# Reshaping a minibinder against a cyclophilin-like domain

The starting design is a 94-residue minibinder that rests its β-strands against the target, a cyclophilin-like domain-containing protein from Erysipelotrichaceae.

Starting design: GNEVVKFGKDLAVVVQFNPAADEGEYAVSVLVLPKLFEKLKEAIEKNGFEIDSIAKKEYEDKETGKKYDTRALPLIVPEERKEKLKEIARKVAN

Target: MKIKISDTRGNDVTCTLNESEAAHALERMLPLKTSLSDYASNEKGFMPPKKINVFGAPLANGGTEVLAYYRPWNVVMLIYGGYSEYDELYELGMPVAGQGQIRNMKGEVLIEEIY

The predicted pose of the binder on its target:
Amino acid sequence: MKIKISDTRGNDVTCTLNESEAAHALERMLPLKTSLSDYASNEKGFMPPKKINVFGAPLANGGTEVLAYYRPWNVVMLIYGGYSEYDELYELGMPVAGQGQIRNMKGEVLIEEIY
Amino acid sequence: GNEVVKFGKDLAVVVQFNPAADEGEYAVSVLVLPKLFEKLKEAIEKNGFEIDSIAKKEYEDKETGKKYDTRALPLIVPEERKEKLKEIARKVAN
Repeated sequence: MKIKISDTRGNDVTCTLNESEAAHALERMLPLKTSLSDYASNEKGFMPPKKINVFGAPLANGGTEVLAYYRPWNVVMLIYGGYSEYDELYELGMPVAGQGQIRNMKGEVLIEEIY
Repeated sequence: GNEVVKFGKDLAVVVQFNPAADEGEYAVSVLVLPKLFEKLKEAIEKNGFEIDSIAKKEYEDKETGKKYDTRALPLIVPEERKEKLKEIARKVAN
């Protein structure tokens, strides 16, 4: 399963979703028009319209990029720089195309299922 | 938009305020140099802020291109405590 996150400035990012129920829950909210915000120097995020149940979802284990859900803030994070694992950051998927554009994305985005 | 406040030389402490899911609160990223991390963590906890996680983050200063290893402390901060958090960060950075 793949999703596309696109802003109004021509930036597009494609992510794969894993098989967790948390990832499926996000998928069921799509298409979604929302606001993408910076949360740190290497993190973009948006709030899903419903809280995501993280039962059975794997923690994100660190790396250079990930699509994850940070439960305490109710934010889906698109991480595009070095990060370590930390509590309550659950992996939903991985960017697979357009990673270099993430740093330039801002404002209104459309998030939609693709194949 | 988002408020970003920097304290001290060489990115000693950076505090970024984002809207939280609940009205009247902020989702706050606090980034700190490793040498100041324990001092900052202790000060934040003594003042009643809840730390749910500690993360290692790379920060790039876009003006200079320099990259820093930082420690990140994600917090949820009530609006009325915003200035207290800034005071703590300023004191730790100096």

Binder strands 2 and 3 meet the target's D38, Y39 and W73. Strand 4 runs past target S41, E43 and the loop around Y86, while strand 5 lies against target Y70 and W73.

All structures and rankings here come from computation, with no affinity measured. Each candidate makes one replacement in the incumbent, the best design so far.

## Candidate 1

Binder E60, on strand 4, only grazes target S41 and R103. What follows from E to R at position 60?

Result: The candidate ranks lower and has no reliable predicted pose. A positive charge near target R103 may be unwelcome.

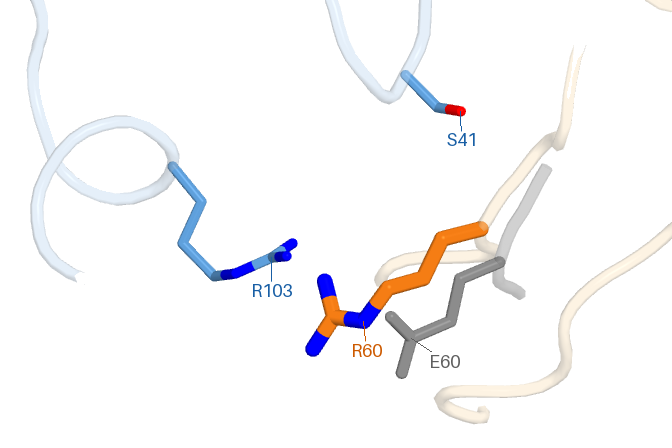
E to R at position 60 beside target S41 and R103, with the old side chain gray, the new one orange and target residues blue. Only one of the repeated predictions is pictured each time, with dashes for its possible hydrogen bonds; the text follows the consensus of the predictions, so the two can differ.

## Candidate 2

On strand 3, binder S29 hydrogen-bonds to the backbone of target Y39. How does S to N at position 29 fare?

Result: The ranking is essentially unchanged. Asparagine keeps that bond and reaches target W73, while binder E58 loses its backbone bond to target S41. These changes may offset each other.

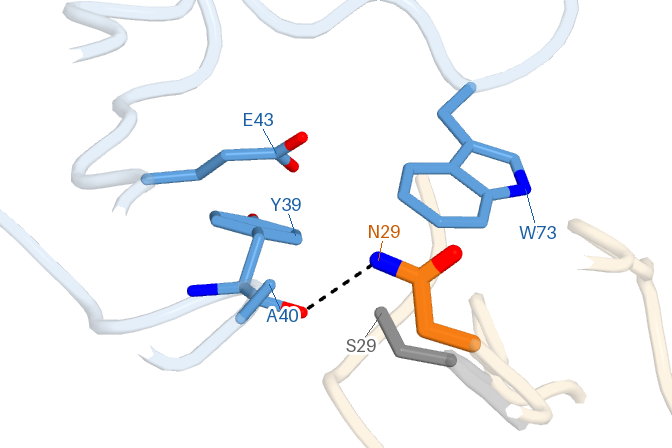
S to N at position 29, with target Y39, A40, E43 and W73.

## Candidate 3

Binder L31, on strand 3, makes no consistent contact with the target. What does L to F at position 31 do?

Result: This is a predicted loss, with no dependable pose. The contacts offer no explanation, and the starting design stays.

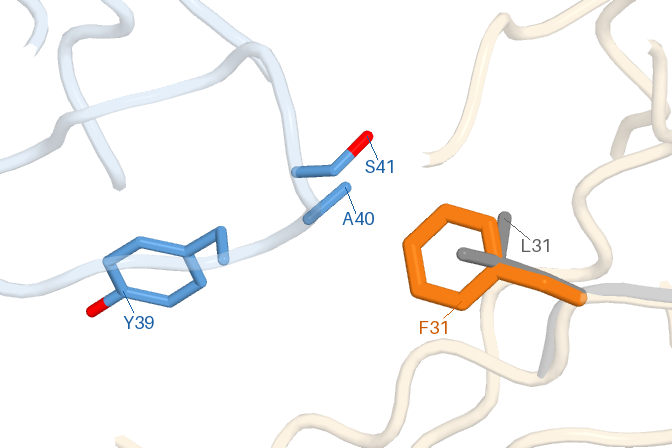
L to F at position 31, laid onto the incumbent's pose, with target Y39, A40 and S41.

## Candidate 4

Binder N18, on strand 2, lies against target Y39. How does N to V at position 18 compare?

Result: It ranks higher and becomes the incumbent. Valine still touches Y39, and its nonpolar, strand-favoring side chain plausibly suits the ring better. Binder Q16 shifts its hydrogen bond from the backbone of target D38 to that of A40. Binder L31 now meets target A40, and binder S29 gives up its bond to target Y39.

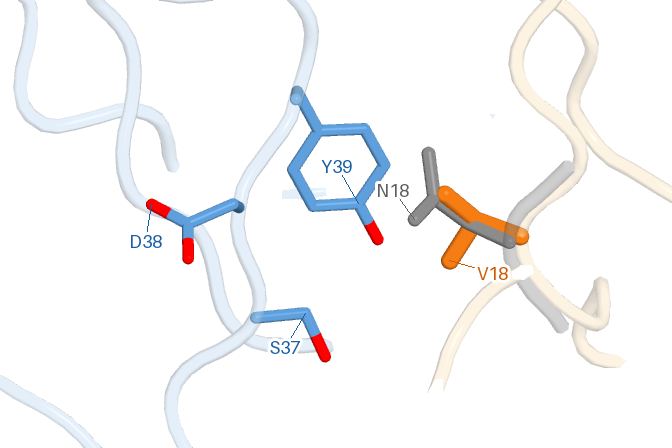
N to V at position 18, with target S37, D38 and Y39.

## Candidate 5

Binder Y59, on strand 4, rests on target S41. What comes of Y to Q at position 59?

Result: The candidate is a much poorer predicted binder and finds no convincing pose. Flexible, polar glutamine probably cannot supply the ring's broad packing surface.

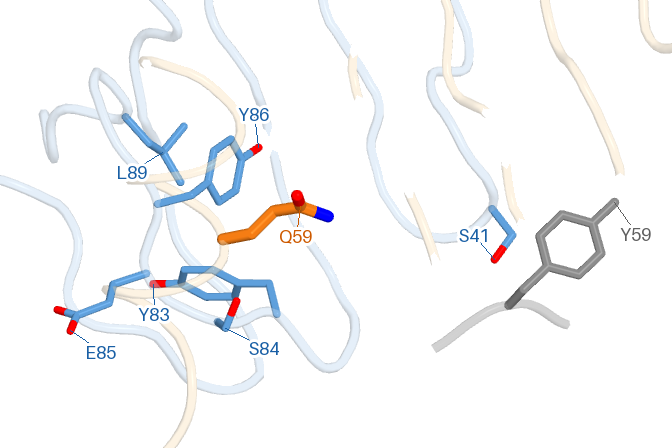
Y to Q at position 59, laid onto the incumbent's pose, with target S41, Y83, S84, E85, Y86 and L89.

## Candidate 6

Binder Q16, on strand 2, touches target Y39 and hydrogen-bonds to the backbone of target A40. What is the effect of Q to A at position 16?

Result: A large predicted loss follows, and the pose is uncertain. Alanine lacks both the reach and the amide, which suggests that these help anchor the strand.

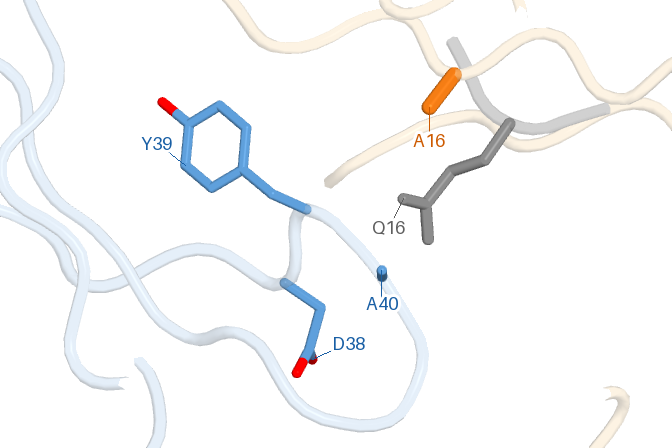
Q to A at position 16, with target D38, Y39 and A40.

## Candidate 7

The backbone of binder E58, on strand 4, hydrogen-bonds to target S41. Where does E to A at position 58 rank?

Result: It ranks far lower, without a trustworthy pose. Alanine could make the same backbone bond, so this contact does not explain the drop.

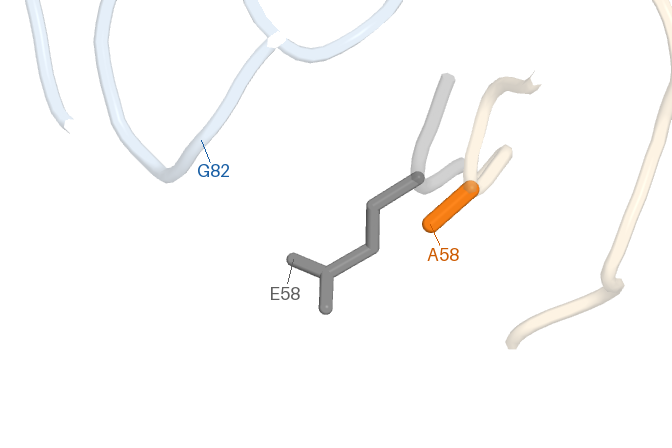
E to A at position 58, with target G82.

## Candidate 8

Binder K56, on strand 4, hydrogen-bonds to target S84 through its backbone. What happens with K to L at position 56?

Result: The two designs rank about level, and the incumbent stays. Leucine preserves the bonds and adds packing against S84. The backbone seems to matter more here than the side chain.

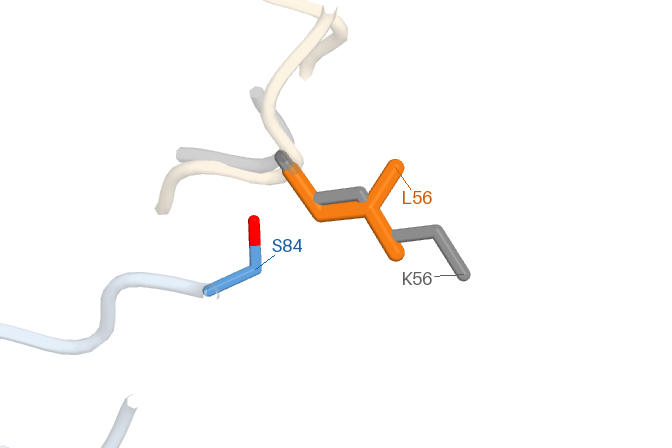
K to L at position 56, with target S84.

## Candidate 9

Binder P74, on strand 5, sits against target Y70 and W73. How does P to F at position 74 perform?

Result: The predicted gain is large, and F74 is carried forward. Phenylalanine keeps both contacts and reaches target Y86, probably filling out a cluster of aromatic rings. Binder S53 gains packing and a hydrogen bond with target Y70, and binder Q16 regains its bond to the backbone of target D38.

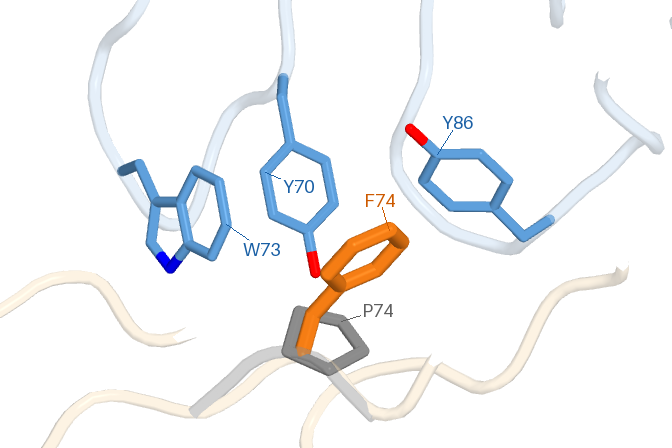
P to F at position 74, with target Y70, W73 and Y86.

## Candidate 10

Binder A55, on strand 4, touches target Y86. What does A to Y at position 55 bring?

Result: The candidate falls far below the incumbent in rank, and no pose is assured. Tyrosine is probably too bulky for the space beside Y86.

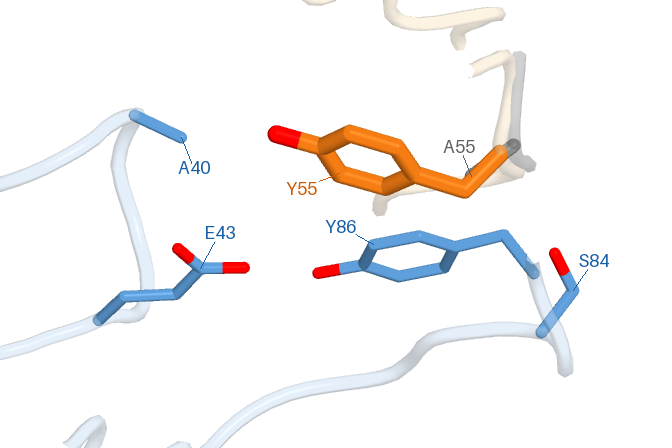
A to Y at position 55, laid onto the incumbent's pose, with target A40, E43, S84 and Y86.

## Candidate 11

Binder S29 now lies against target A40. How does S to V at position 29 turn out?

Result: It is a far poorer predicted binder. Valine touches target W73 instead of A40. On strand 4, binder K56 and E58 lose backbone pairings with target S84 and G82, and binder K57 stops packing against target E43. The branched side chain may nudge the sheet out of place.

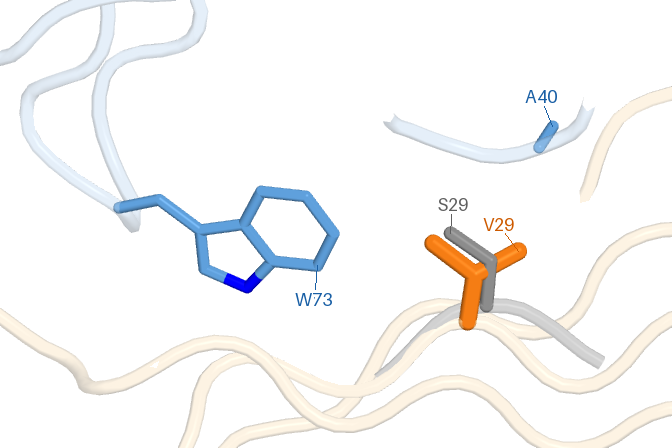
S to V at position 29, with target A40 and W73.

## Candidate 12

With V18 and F74 in place, binder L31 contacts target A40. What does L to F at position 31 do in this setting?

Result: This time it ranks higher, and F31 is kept. The ring covers target A40 and S41. Binder Q16 and F74 also meet A40, and binder D52 reaches target P72. Lost are binder Q16's packing on target Y39, binder S29's on target A40, and binder K56's backbone pairing with target S84.

The contrast with candidate 3 suggests that the ring helps only once the neighboring surface is suitably arranged. Whether V18, F74 or both make the difference is unresolved.

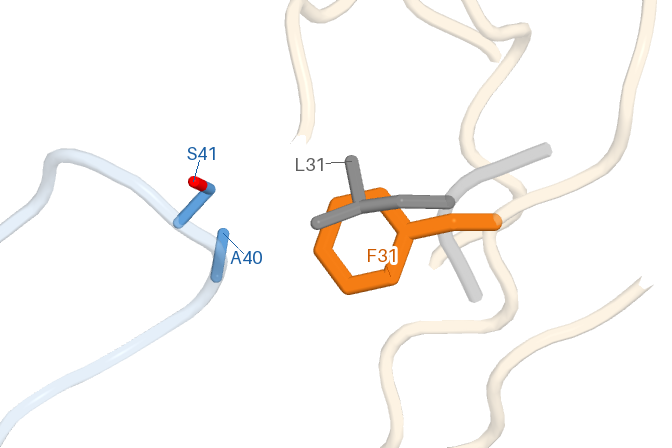
L to F at position 31, with target A40 and S41.

## Candidate 13

Binder D52, on strand 4, leans on target P72. What follows from D to F at position 52?

Result: A predicted gain makes this the incumbent. Phenylalanine keeps the contact, and an aromatic face likely suits proline's nonpolar ring better than a carboxylate does. Binder E60 loses a backbone bond to target S41.

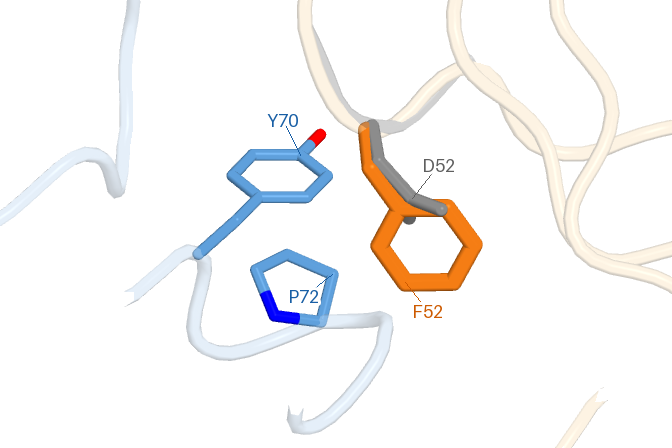
D to F at position 52, with target Y70 and P72.

## Candidate 14

Binder A21, in a loop, just brushes target M47. How does A to V at position 21 fare?

Result: It ranks much lower and yields no reliable pose. So faint a contact explains little, though valine's branching might strain the loop.

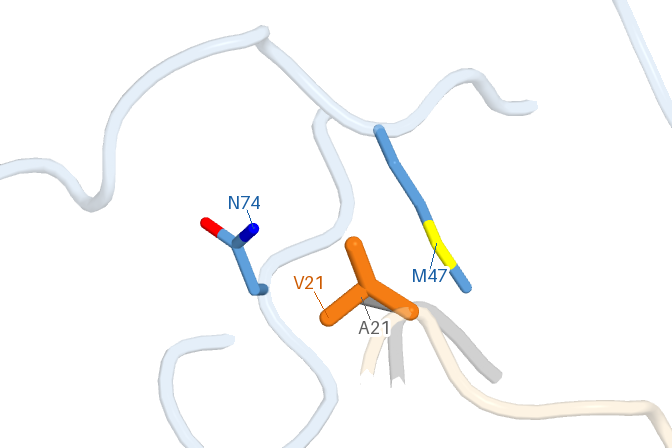
A to V at position 21, with target M47 and N74.

## Candidate 15

Binder S29 now only skims target A40 and W73. What is the effect of S to N at position 29 in this incumbent?

Result: The predicted loss is large, and the pose is unsettled. Asparagine was tolerated in candidate 2, so the replacements accepted since then may have left it too little room.

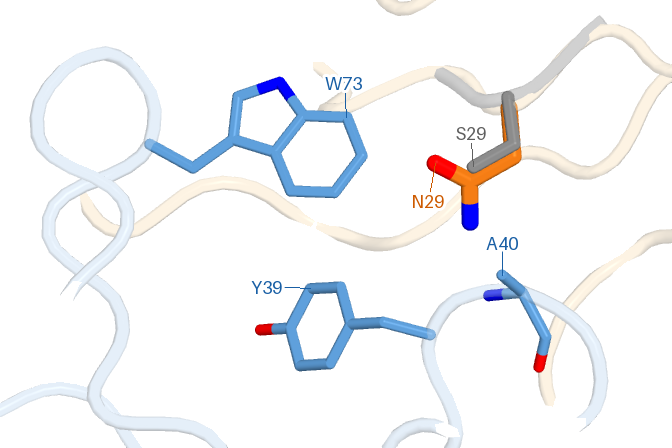
S to N at position 29, laid onto the incumbent's pose, with target Y39, A40 and W73.

## Candidate 16

Binder A55 still rests on target Y86. How does A to L at position 55 compare?

Result: Leucine makes a poorer predicted binder, although it keeps the Y86 contact. Binder K56 gains a backbone bond to target S84, binder K57 packs against target E43, and binder Q16 moves a hydrogen bond from the backbone of target A40 to that of Y39. Considered with tyrosine's steeper drop, this suggests a site that penalizes bulk.

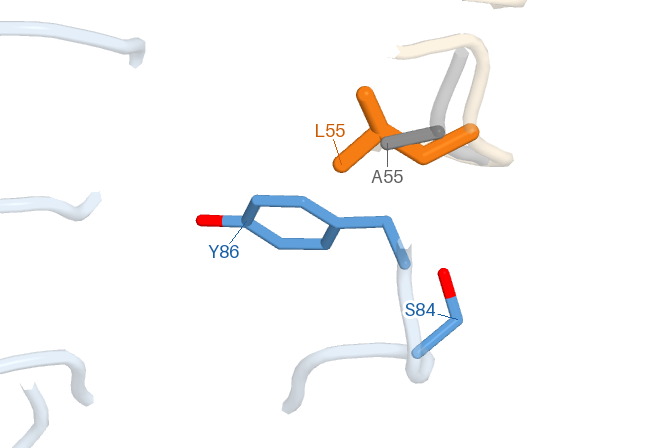
A to L at position 55, with target S84 and Y86.

## The final design

The best design overall is candidate 13, carrying N to V at position 18, L to F at position 31, D to F at position 52 and P to F at position 74. It ranks far higher than the start, and its interface is predicted with confidence.

Final design: GNEVVKFGKDLAVVVQFVPAADEGEYAVSVFVLPKLFEKLKEAIEKNGFEIFSIAKKEYEDKETGKKYDTRALFLIVPEERKEKLKEIARKVAN

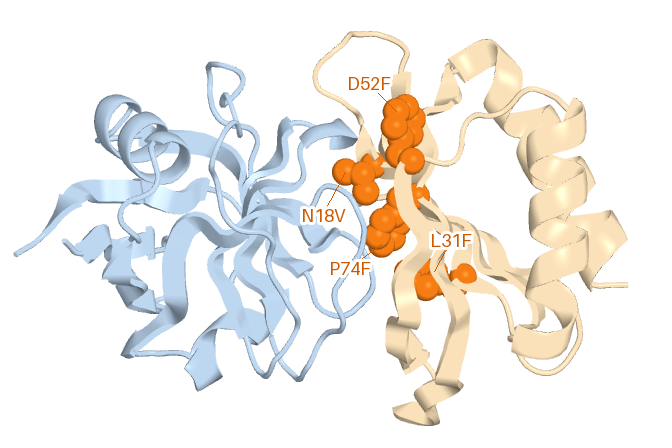
The final complex, with the target pale blue, the binder pale orange and the side chains that differ from the start as orange spheres.

## What this target wants

The predictions favor nonpolar packing on the target's rings. The largest gain comes from binder F74 against target Y70, W73 and Y86, with binder A27 and I76 also covering W73. Binder V18 suits target Y39, and binder F52 suits target P72. Binder F31 helps over target A40, but only in a design already carrying V18 and F74.

Polar contacts surround this packing. Binder Q16 supplies a long amide side chain for the backbone of target D38 and A40. Binder S53 bonds to target Y70 and the D87 backbone, and binder K57 bonds to target N42 and forms a salt bridge with E43, although neither binder position is varied here.

The predictions also favor keeping binder E58 and aromatic Y59, and leaving binder positions 21, 29 and 55 small. They disfavor arginine at binder position 60, while position 56 tolerates lysine or leucine. Extra bulk pays at some sites and costs at others, and the same replacement can rank differently once its neighbors change.